Designing a helical minibinder against a Streptomyces DUF1877 protein

A loop tryptophan is the landmark of this site on a DUF1877 family protein from an unclassified Streptomyces. Around it lie a proline, further aromatic residues and many acidic side chains. The binder has 71 residues and presents two helices to this surface. Every structure and outcome here is a prediction, with no measurement behind it.

Target sequence: MARYIVIFLAPDDETAAATRLQGPGEAFESVTCHFMEPDTAIAEWDMYFEEPSAEAPPVEQLYAWRPWPEWVTAPLNDGVEVFALPQRLTRALANATSVELENLAGRWTNRLRSEEGDDMTDDDLLAVLQGIARLAASAVNTGGGLYSWSC

Starting binder: RSEEEELAFRLAQLSHLFWKYEQTSKEFEAVYEAAKAAGASEEELEKIRKKYGRRLFMILFMIEYVKEKMQ

All mutations are in the binder. Helix 1 lies along the target loop carrying Trp71, Pro75 and Asn77, while helix 2 runs from target Glu115 and Asp119 past Tyr63 and Trp68. Each trial is compared with the parent sequence, the best design up to that point.

Trial 1. The mutations are p.Phe9His, p.Lys20Arg and p.Lys69Asp. Phe9 rests on target Trp71, Thr73 and Ala74, Lys20 pairs with target Glu37, and Lys69 grazes target Glu70. Predicted affinity is lower, and the parent sequence stays. His9 only skims the loop, Arg20 pairs with target Asp39 and Glu81 instead, and Asp69 makes no lasting contact. Binder Tyr65 also loses Glu70. A new carboxylate near that glutamate may be unwelcome, though the three effects cannot be separated.

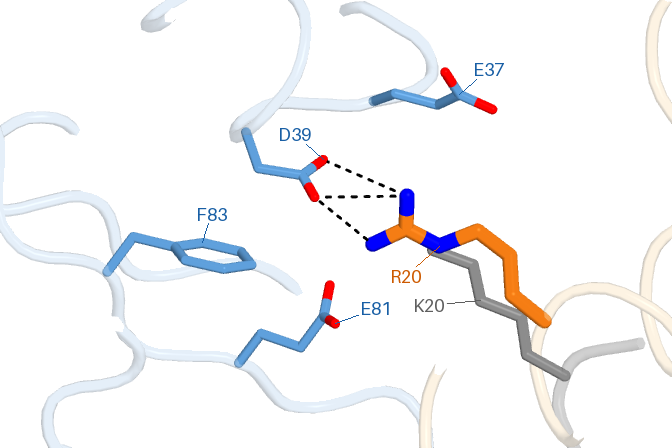
The p.Lys20Arg site, with the old side chain in gray, the new one in orange, and target Glu37, Asp39, Glu81 and Phe83 in blue. Throughout, dashed lines are the polar contacts of just the one model drawn; some don't hold up in repeat predictions, and the text doesn't count them.

Trial 2. Here p.Lys51Asn, p.Arg54Tyr and p.Glu68Asp alter helix 2. Lys51 and Arg54 form salt bridges with target Asp119 and Glu115 respectively, and Glu68 brushes target Arg66. The calculation disfavors the set, which is dropped. Tyr54 turns to target Val59 and Tyr63, while Asn51 and Asp68 find no partner. The likely cost is the loss of positive charge facing an acidic patch.

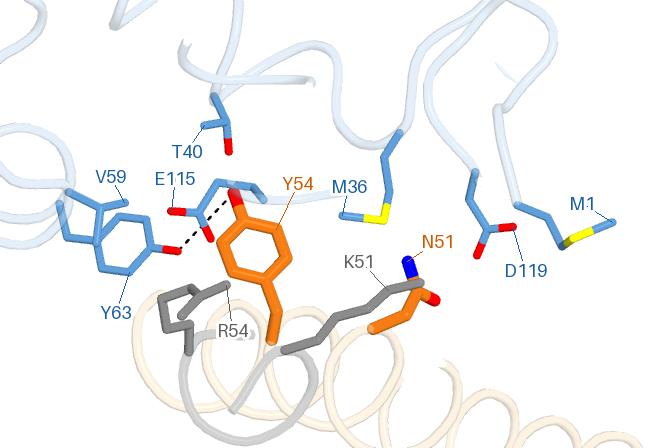
Mutations p.Arg54Tyr and p.Lys51Asn, with target residues including Val59, Tyr63, Glu115 and Asp119.

Trial 3. This trial pairs p.Leu17Gln with p.Tyr65Leu. Leu17 touches target Trp71, and Tyr65 lies against target Arg66, Trp68 and Glu70, hydrogen bonding to the last. Predicted affinity is about the same, so the parent sequence is kept. Gln17 makes only glancing contact, and Leu65 retains Arg66 and Trp68 without the hydrogen bond. New contacts elsewhere, such as binder Phe61 with target Trp68, may compensate.

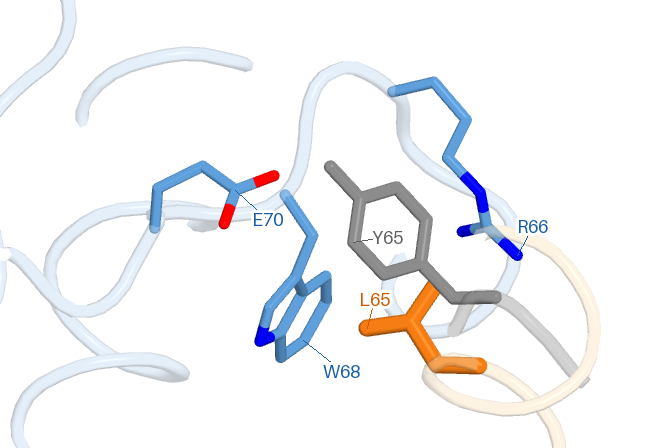
Mutation p.Tyr65Leu beside target Arg66, Trp68 and Glu70.

Trial 4. With p.Lys51Glu and p.Arg54Leu, the residues that pair with target Asp119 and Glu115 change again. The mutations are predicted to weaken binding and are discarded. Glu51 hardly reaches the target, Leu54 moves to target Val59, Glu60 and Tyr63, and binder Met62 loses target Trp71. As in trial 2, hydrophobic contact seems a poor exchange for charge pairing here.

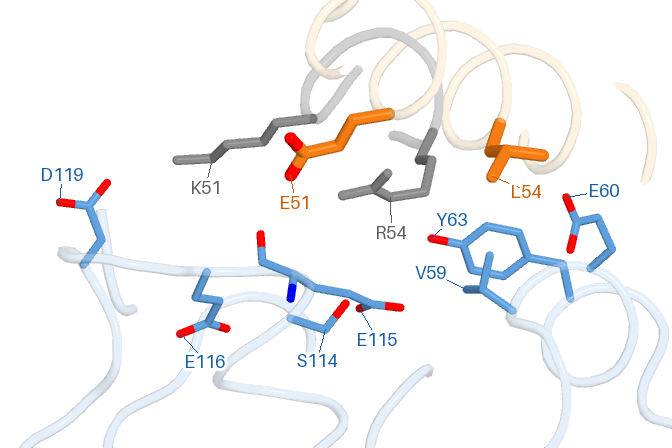
Mutations p.Arg54Leu and p.Lys51Glu, with target residues including Val59, Glu60, Tyr63, Glu115 and Asp119.

Trial 5. The single mutation p.Met58Leu replaces a methionine lying against target Tyr63 and Trp68. The calculation shows no clear preference, and Met58 stays. Leucine touches the same rings, suggesting that these similarly sized hydrophobic side chains do much the same job.

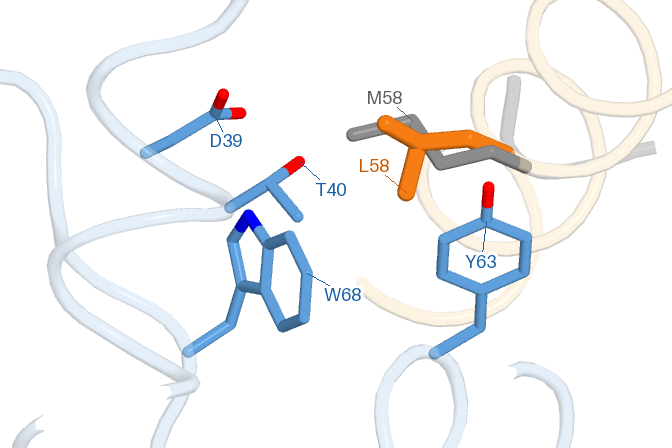
Mutation p.Met58Leu among target Asp39, Thr40, Tyr63 and Trp68.

Trial 6. Next come p.Phe9Gln and p.Arg55His. Phe9 covers target Trp71, Thr73 and Ala74, and Arg55 leans on target Met36. Predicted affinity is essentially unchanged, and neither mutation is adopted. His55 keeps Met36, but Gln9 leaves the interface. The contacts do not explain why that costs so little, and it cautions against blaming His9 for trial 1.

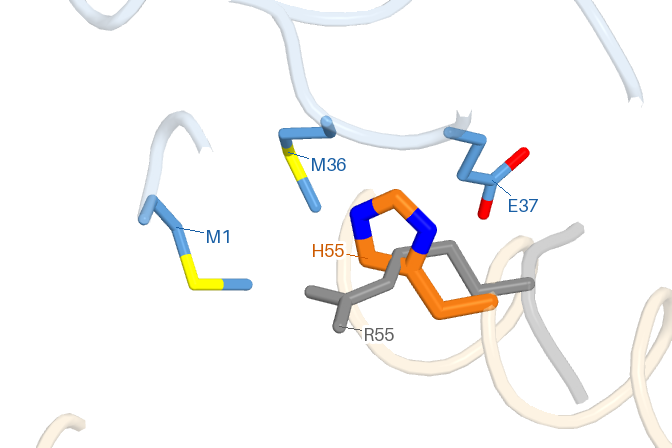
Mutation p.Arg55His near target Met1, Met36 and Glu37.

Trial 7. The mutations p.Tyr65Asn and p.Lys67Leu replace the tyrosine spanning target Arg66, Trp68 and Glu70, and a lysine with no regular target partner. The variant is expected to bind about as well as the parent sequence, which stands. Asn65 hydrogen bonds to target Arg66, Leu67 stays out of contact, and binder Lys69 gains a salt bridge with Glu70. These polar interactions may offset the missing ring.

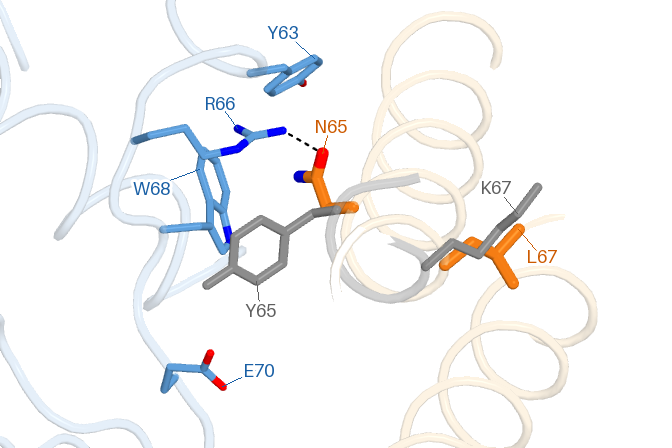
Mutations p.Tyr65Asn and p.Lys67Leu, with target Tyr63, Arg66, Trp68 and Glu70.

Trial 8. This trial combines p.Arg54Ala, p.Tyr65Phe and p.Lys69Ala. Arg54 pairs with target Glu115, Tyr65 hydrogen bonds to target Glu70, and Lys69 lightly touches that same glutamate. A weaker binder is expected, so the set is left behind. Phe65 preserves the ring contacts without the hydrogen bond, while both alanines contribute little contact. Since trials 3 and 7 tolerate losing the hydroxyl, removal of the positive charges is the likelier cause.

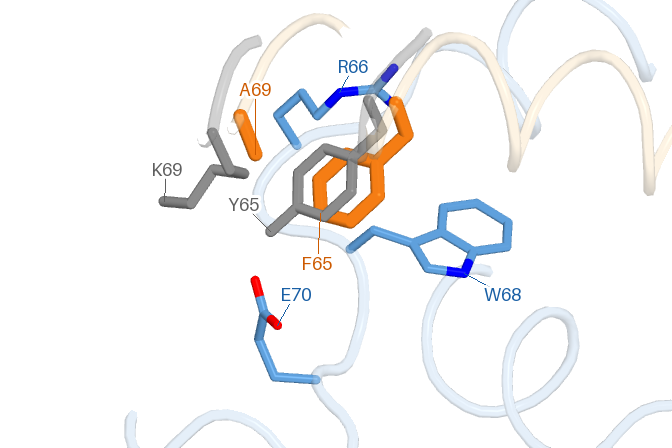
Mutations p.Tyr65Phe and p.Lys69Ala, with target Arg66, Trp68 and Glu70.

Trial 9. Mutations p.Ala12Trp and p.Gln13Trp enlarge neighboring residues on helix 1. Ala12 just reaches target Ala74 and Pro75, and Gln13 sits against target Trp71 and Pro75. The pair is disfavored by the calculation and is not retained. Yet both indoles lie on the loop, and Trp13 hydrogen bonds to the backbone of target Thr73. The contacts do not account for the outcome, although accommodating adjacent bulky rings may carry a cost.

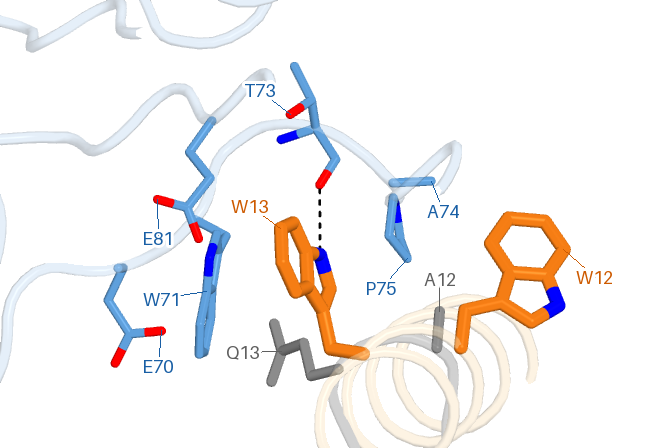
Mutations p.Gln13Trp and p.Ala12Trp, with target residues including Trp71, Thr73, Ala74 and Pro75.

Trial 10. In p.Gln13Asn and p.Val66Leu, the glutamine against target Trp71 and Pro75 is shortened, and a valine grazing Trp71 is lengthened. Predicted affinity falls, leaving the parent sequence in place. Asn13 loses Pro75, and Leu66 has no persistent contact. Binder Met62 and Tyr65 also let go of target Trp71 and Glu70 respectively, which suggests a looser fit around this loop.

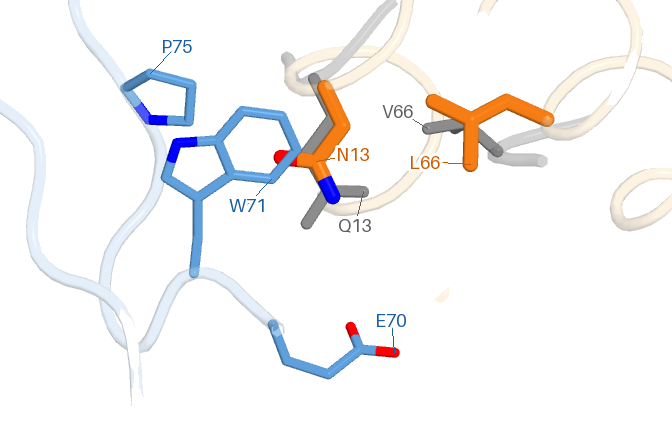
Mutations p.Gln13Asn and p.Val66Leu, with target Glu70, Trp71 and Pro75.

Trial 11. The only mutation is p.His16Tyr. His16 touches target Pro75 and hydrogen bonds to target Asn77 and Glu81. The change is predicted to strengthen binding and enters the parent sequence. Tyr16 gives up Asn77 but keeps a hydrogen bond to Glu81 and lies against target Trp71, Pro75 and Leu76. Elsewhere, binder Trp19 gains target Gly79, and Arg54 hydrogen bonds to the backbone of target Ser114. The gain belongs to this mutation, probably because tyrosine covers more nonpolar surface while still satisfying the carboxylate.

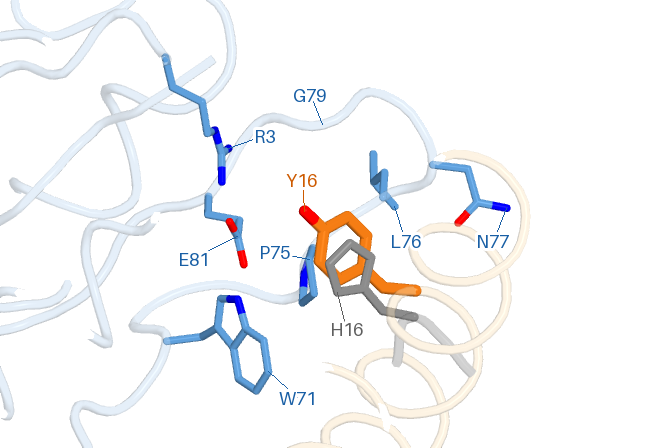
Mutation p.His16Tyr, with target residues including Trp71, Pro75, Leu76, Asn77 and Glu81.

Trial 12. The mutations are p.Ser15Asp, p.Arg54Lys and p.Phe61Lys. Ser15 brushes target Asn77, Arg54 bonds to the target Ser114 backbone, and Phe61 contacts target Tyr63, Arg66 and Trp68. The calculation favors the combination, and all three are carried forward. Asp15 hydrogen bonds to Asn77, Lys54 preserves the Ser114 bond, and Lys61 retains only Tyr63. Unlike the earlier replacements at 54, lysine keeps the positive charge. The new bond to Asn77 may help, but no mutation can be credited alone.

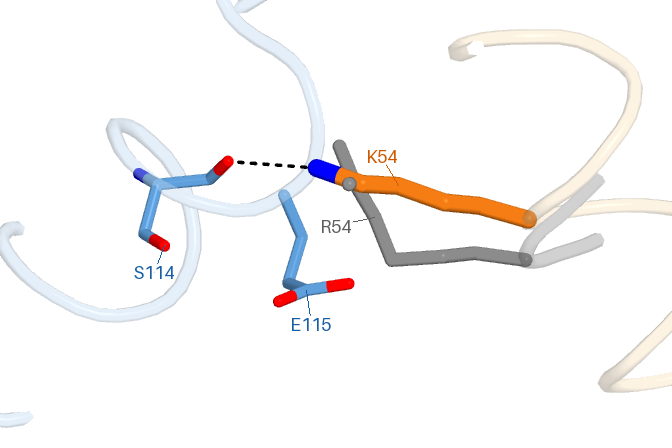
Mutation p.Arg54Lys beside target Ser114 and Glu115.

Trial 13. Here p.Gln13Glu and p.Tyr65Ala accompany the reversion p.Asp15Ser. Gln13 contacts target Trp71 and Pro75, Asp15 bonds to target Asn77, and Tyr65 spans target Arg66, Trp68 and Glu70. Predicted affinity is much lower, and the set is rejected. Glu13 keeps its neighbors, but Ser15 and Ala65 scarcely reach the target. Binder Arg10, Lys54 and Arg55 also lose their links to target Glu70, Ser114 and Asp119 respectively. Disruption across both helices plausibly explains the size of the drop.

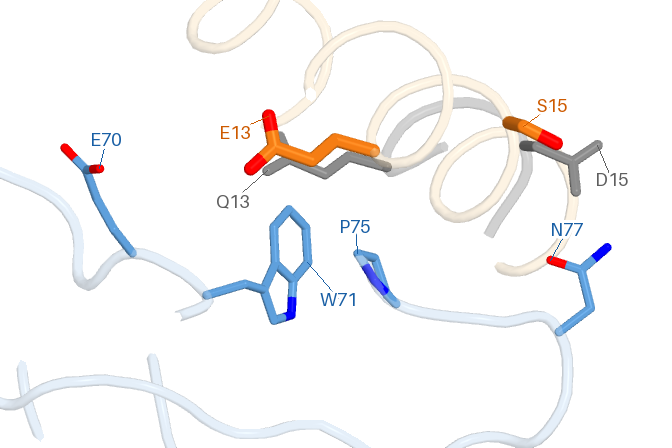
Mutations p.Gln13Glu and p.Asp15Ser, with target Glu70, Trp71, Pro75 and Asn77.

Trial 14. This trial makes p.Phe9Met, p.Lys54Arg and p.Arg55Lys. Phe9 lies on target Trp71, Thr73 and Ala74, Lys54 bonds to target Ser114, and Arg55 touches target Met36 and now pairs with Asp119. The variant is expected to be a far weaker binder, and the parent sequence remains. Met9 loses Trp71, Arg54 pairs with target Glu115 instead, Lys55 forms no salt bridge, and binder Lys61 leaves target Tyr63. Net charge is unchanged, so the placement of the charges may matter.

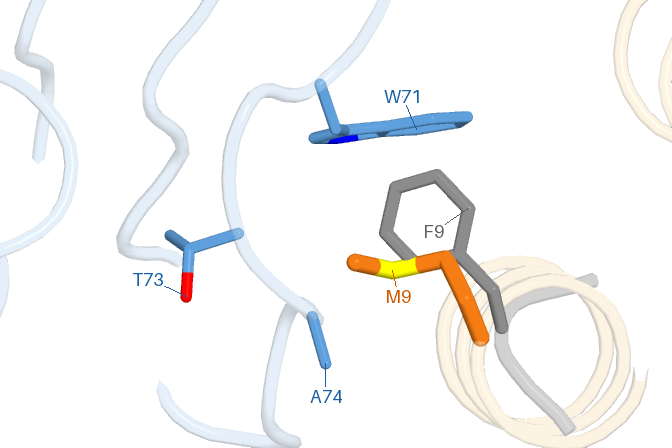
Mutation p.Phe9Met beside target Trp71, Thr73 and Ala74.

Trial 15. The mutations are p.Phe9Trp, p.Glu27Phe and p.Tyr65Gln. Phe9 contacts target Trp71, Thr73 and Ala74, Glu27 grazes target Met1, and Tyr65 meets target Arg66, Trp68 and Glu70. The calculation strongly disfavors them, and none is kept. Trp9 holds the same neighbors, Phe27 rests on Met1, and Gln65 loses Glu70. Binder Lys51 and Arg55 gain salt bridges with target Glu116, but the Lys54 bond to target Ser114 and the Arg55 bridge to target Asp119 disappear. Trials 13 and 14 lose those links too, hinting that they matter in this parent sequence.

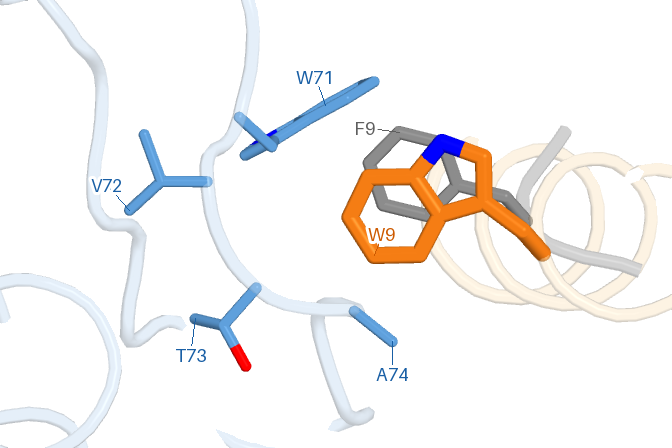
Mutation p.Phe9Trp beside target Trp71, Val72, Thr73 and Ala74.

Trial 16. Mutation p.Thr24Ala is paired with p.Met58Arg. Thr24 has no lasting target contact, and Met58 now lies against target Glu37 and Tyr63. Predicted affinity is higher, and both join the parent sequence. Arg58 keeps those neighbors, forms salt bridges with target Glu37 and Asp39, and hydrogen bonds to target Thr40. Binder Phe57 also gains target Glu60. Arginine seems to offer what leucine could not, a long stem for the aromatic ring and a charged tip for the acids. Ala24 remains out of contact, but an indirect contribution cannot be excluded.

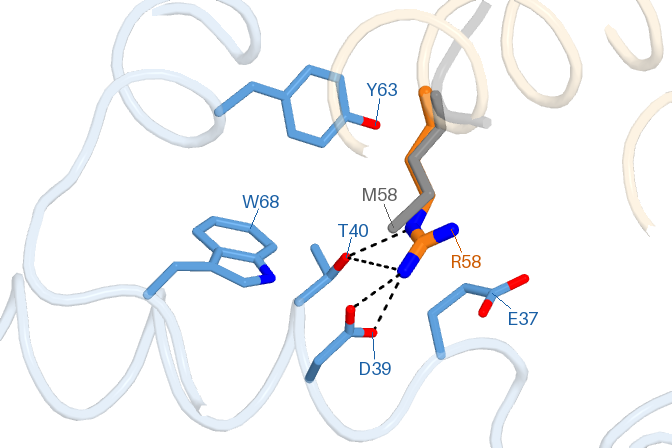
Mutation p.Met58Arg among target Glu37, Asp39, Thr40, Tyr63 and Trp68.

The best design is that of trial 16, carrying p.Ser15Asp, p.His16Tyr, p.Thr24Ala, p.Arg54Lys, p.Met58Arg and p.Phe61Lys. Its predicted affinity is far higher than that of the starting binder, and its interface is modelled with confidence.

Final binder: RSEEEELAFRLAQLDYLFWKYEQASKEFEAVYEAAKAAGASEEELEKIRKKYGKRLFRILKMIEYVKEKMQ

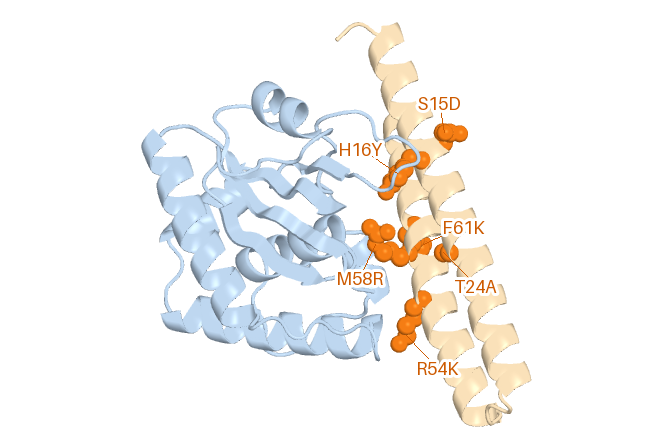
The final complex, with the target in pale blue, the binder in pale orange, and side chains that differ from the start as orange spheres.

On helix 1, the predictions favor close coverage of the target loop from Trp71 to Gly79. The clearest evidence is for binder Tyr16, whose ring meets the loop while its hydroxyl can bond to target Glu81. Binder Phe9, Gln13, Leu17 and Trp19 complete the surface, and Arg10 and Lys20 pair with flanking acids. Asp15 arrives in a favored combination. Every set that alters Gln13 is disfavored, whereas positions 9 and 17 each tolerate glutamine in an early trial.

On helix 2, the predictions favor well-placed positive side chains: binder Arg58 toward target Glu37 and Asp39, Lys54 by target Ser114 and Glu115, and Lys51 and Arg55 toward target Asp119. Binder Phe57, Lys61, Met62 and Tyr65 cover the region around target Tyr63 and Trp68. Tyr65 is replaceable early on, though later sets that remove it fare much worse. The changes to avoid, judging from combined mutations, are removing the positive charge at 51 and 54, crowding positions 12 and 13 with tryptophans, and disturbing the links to target Ser114 and Asp119.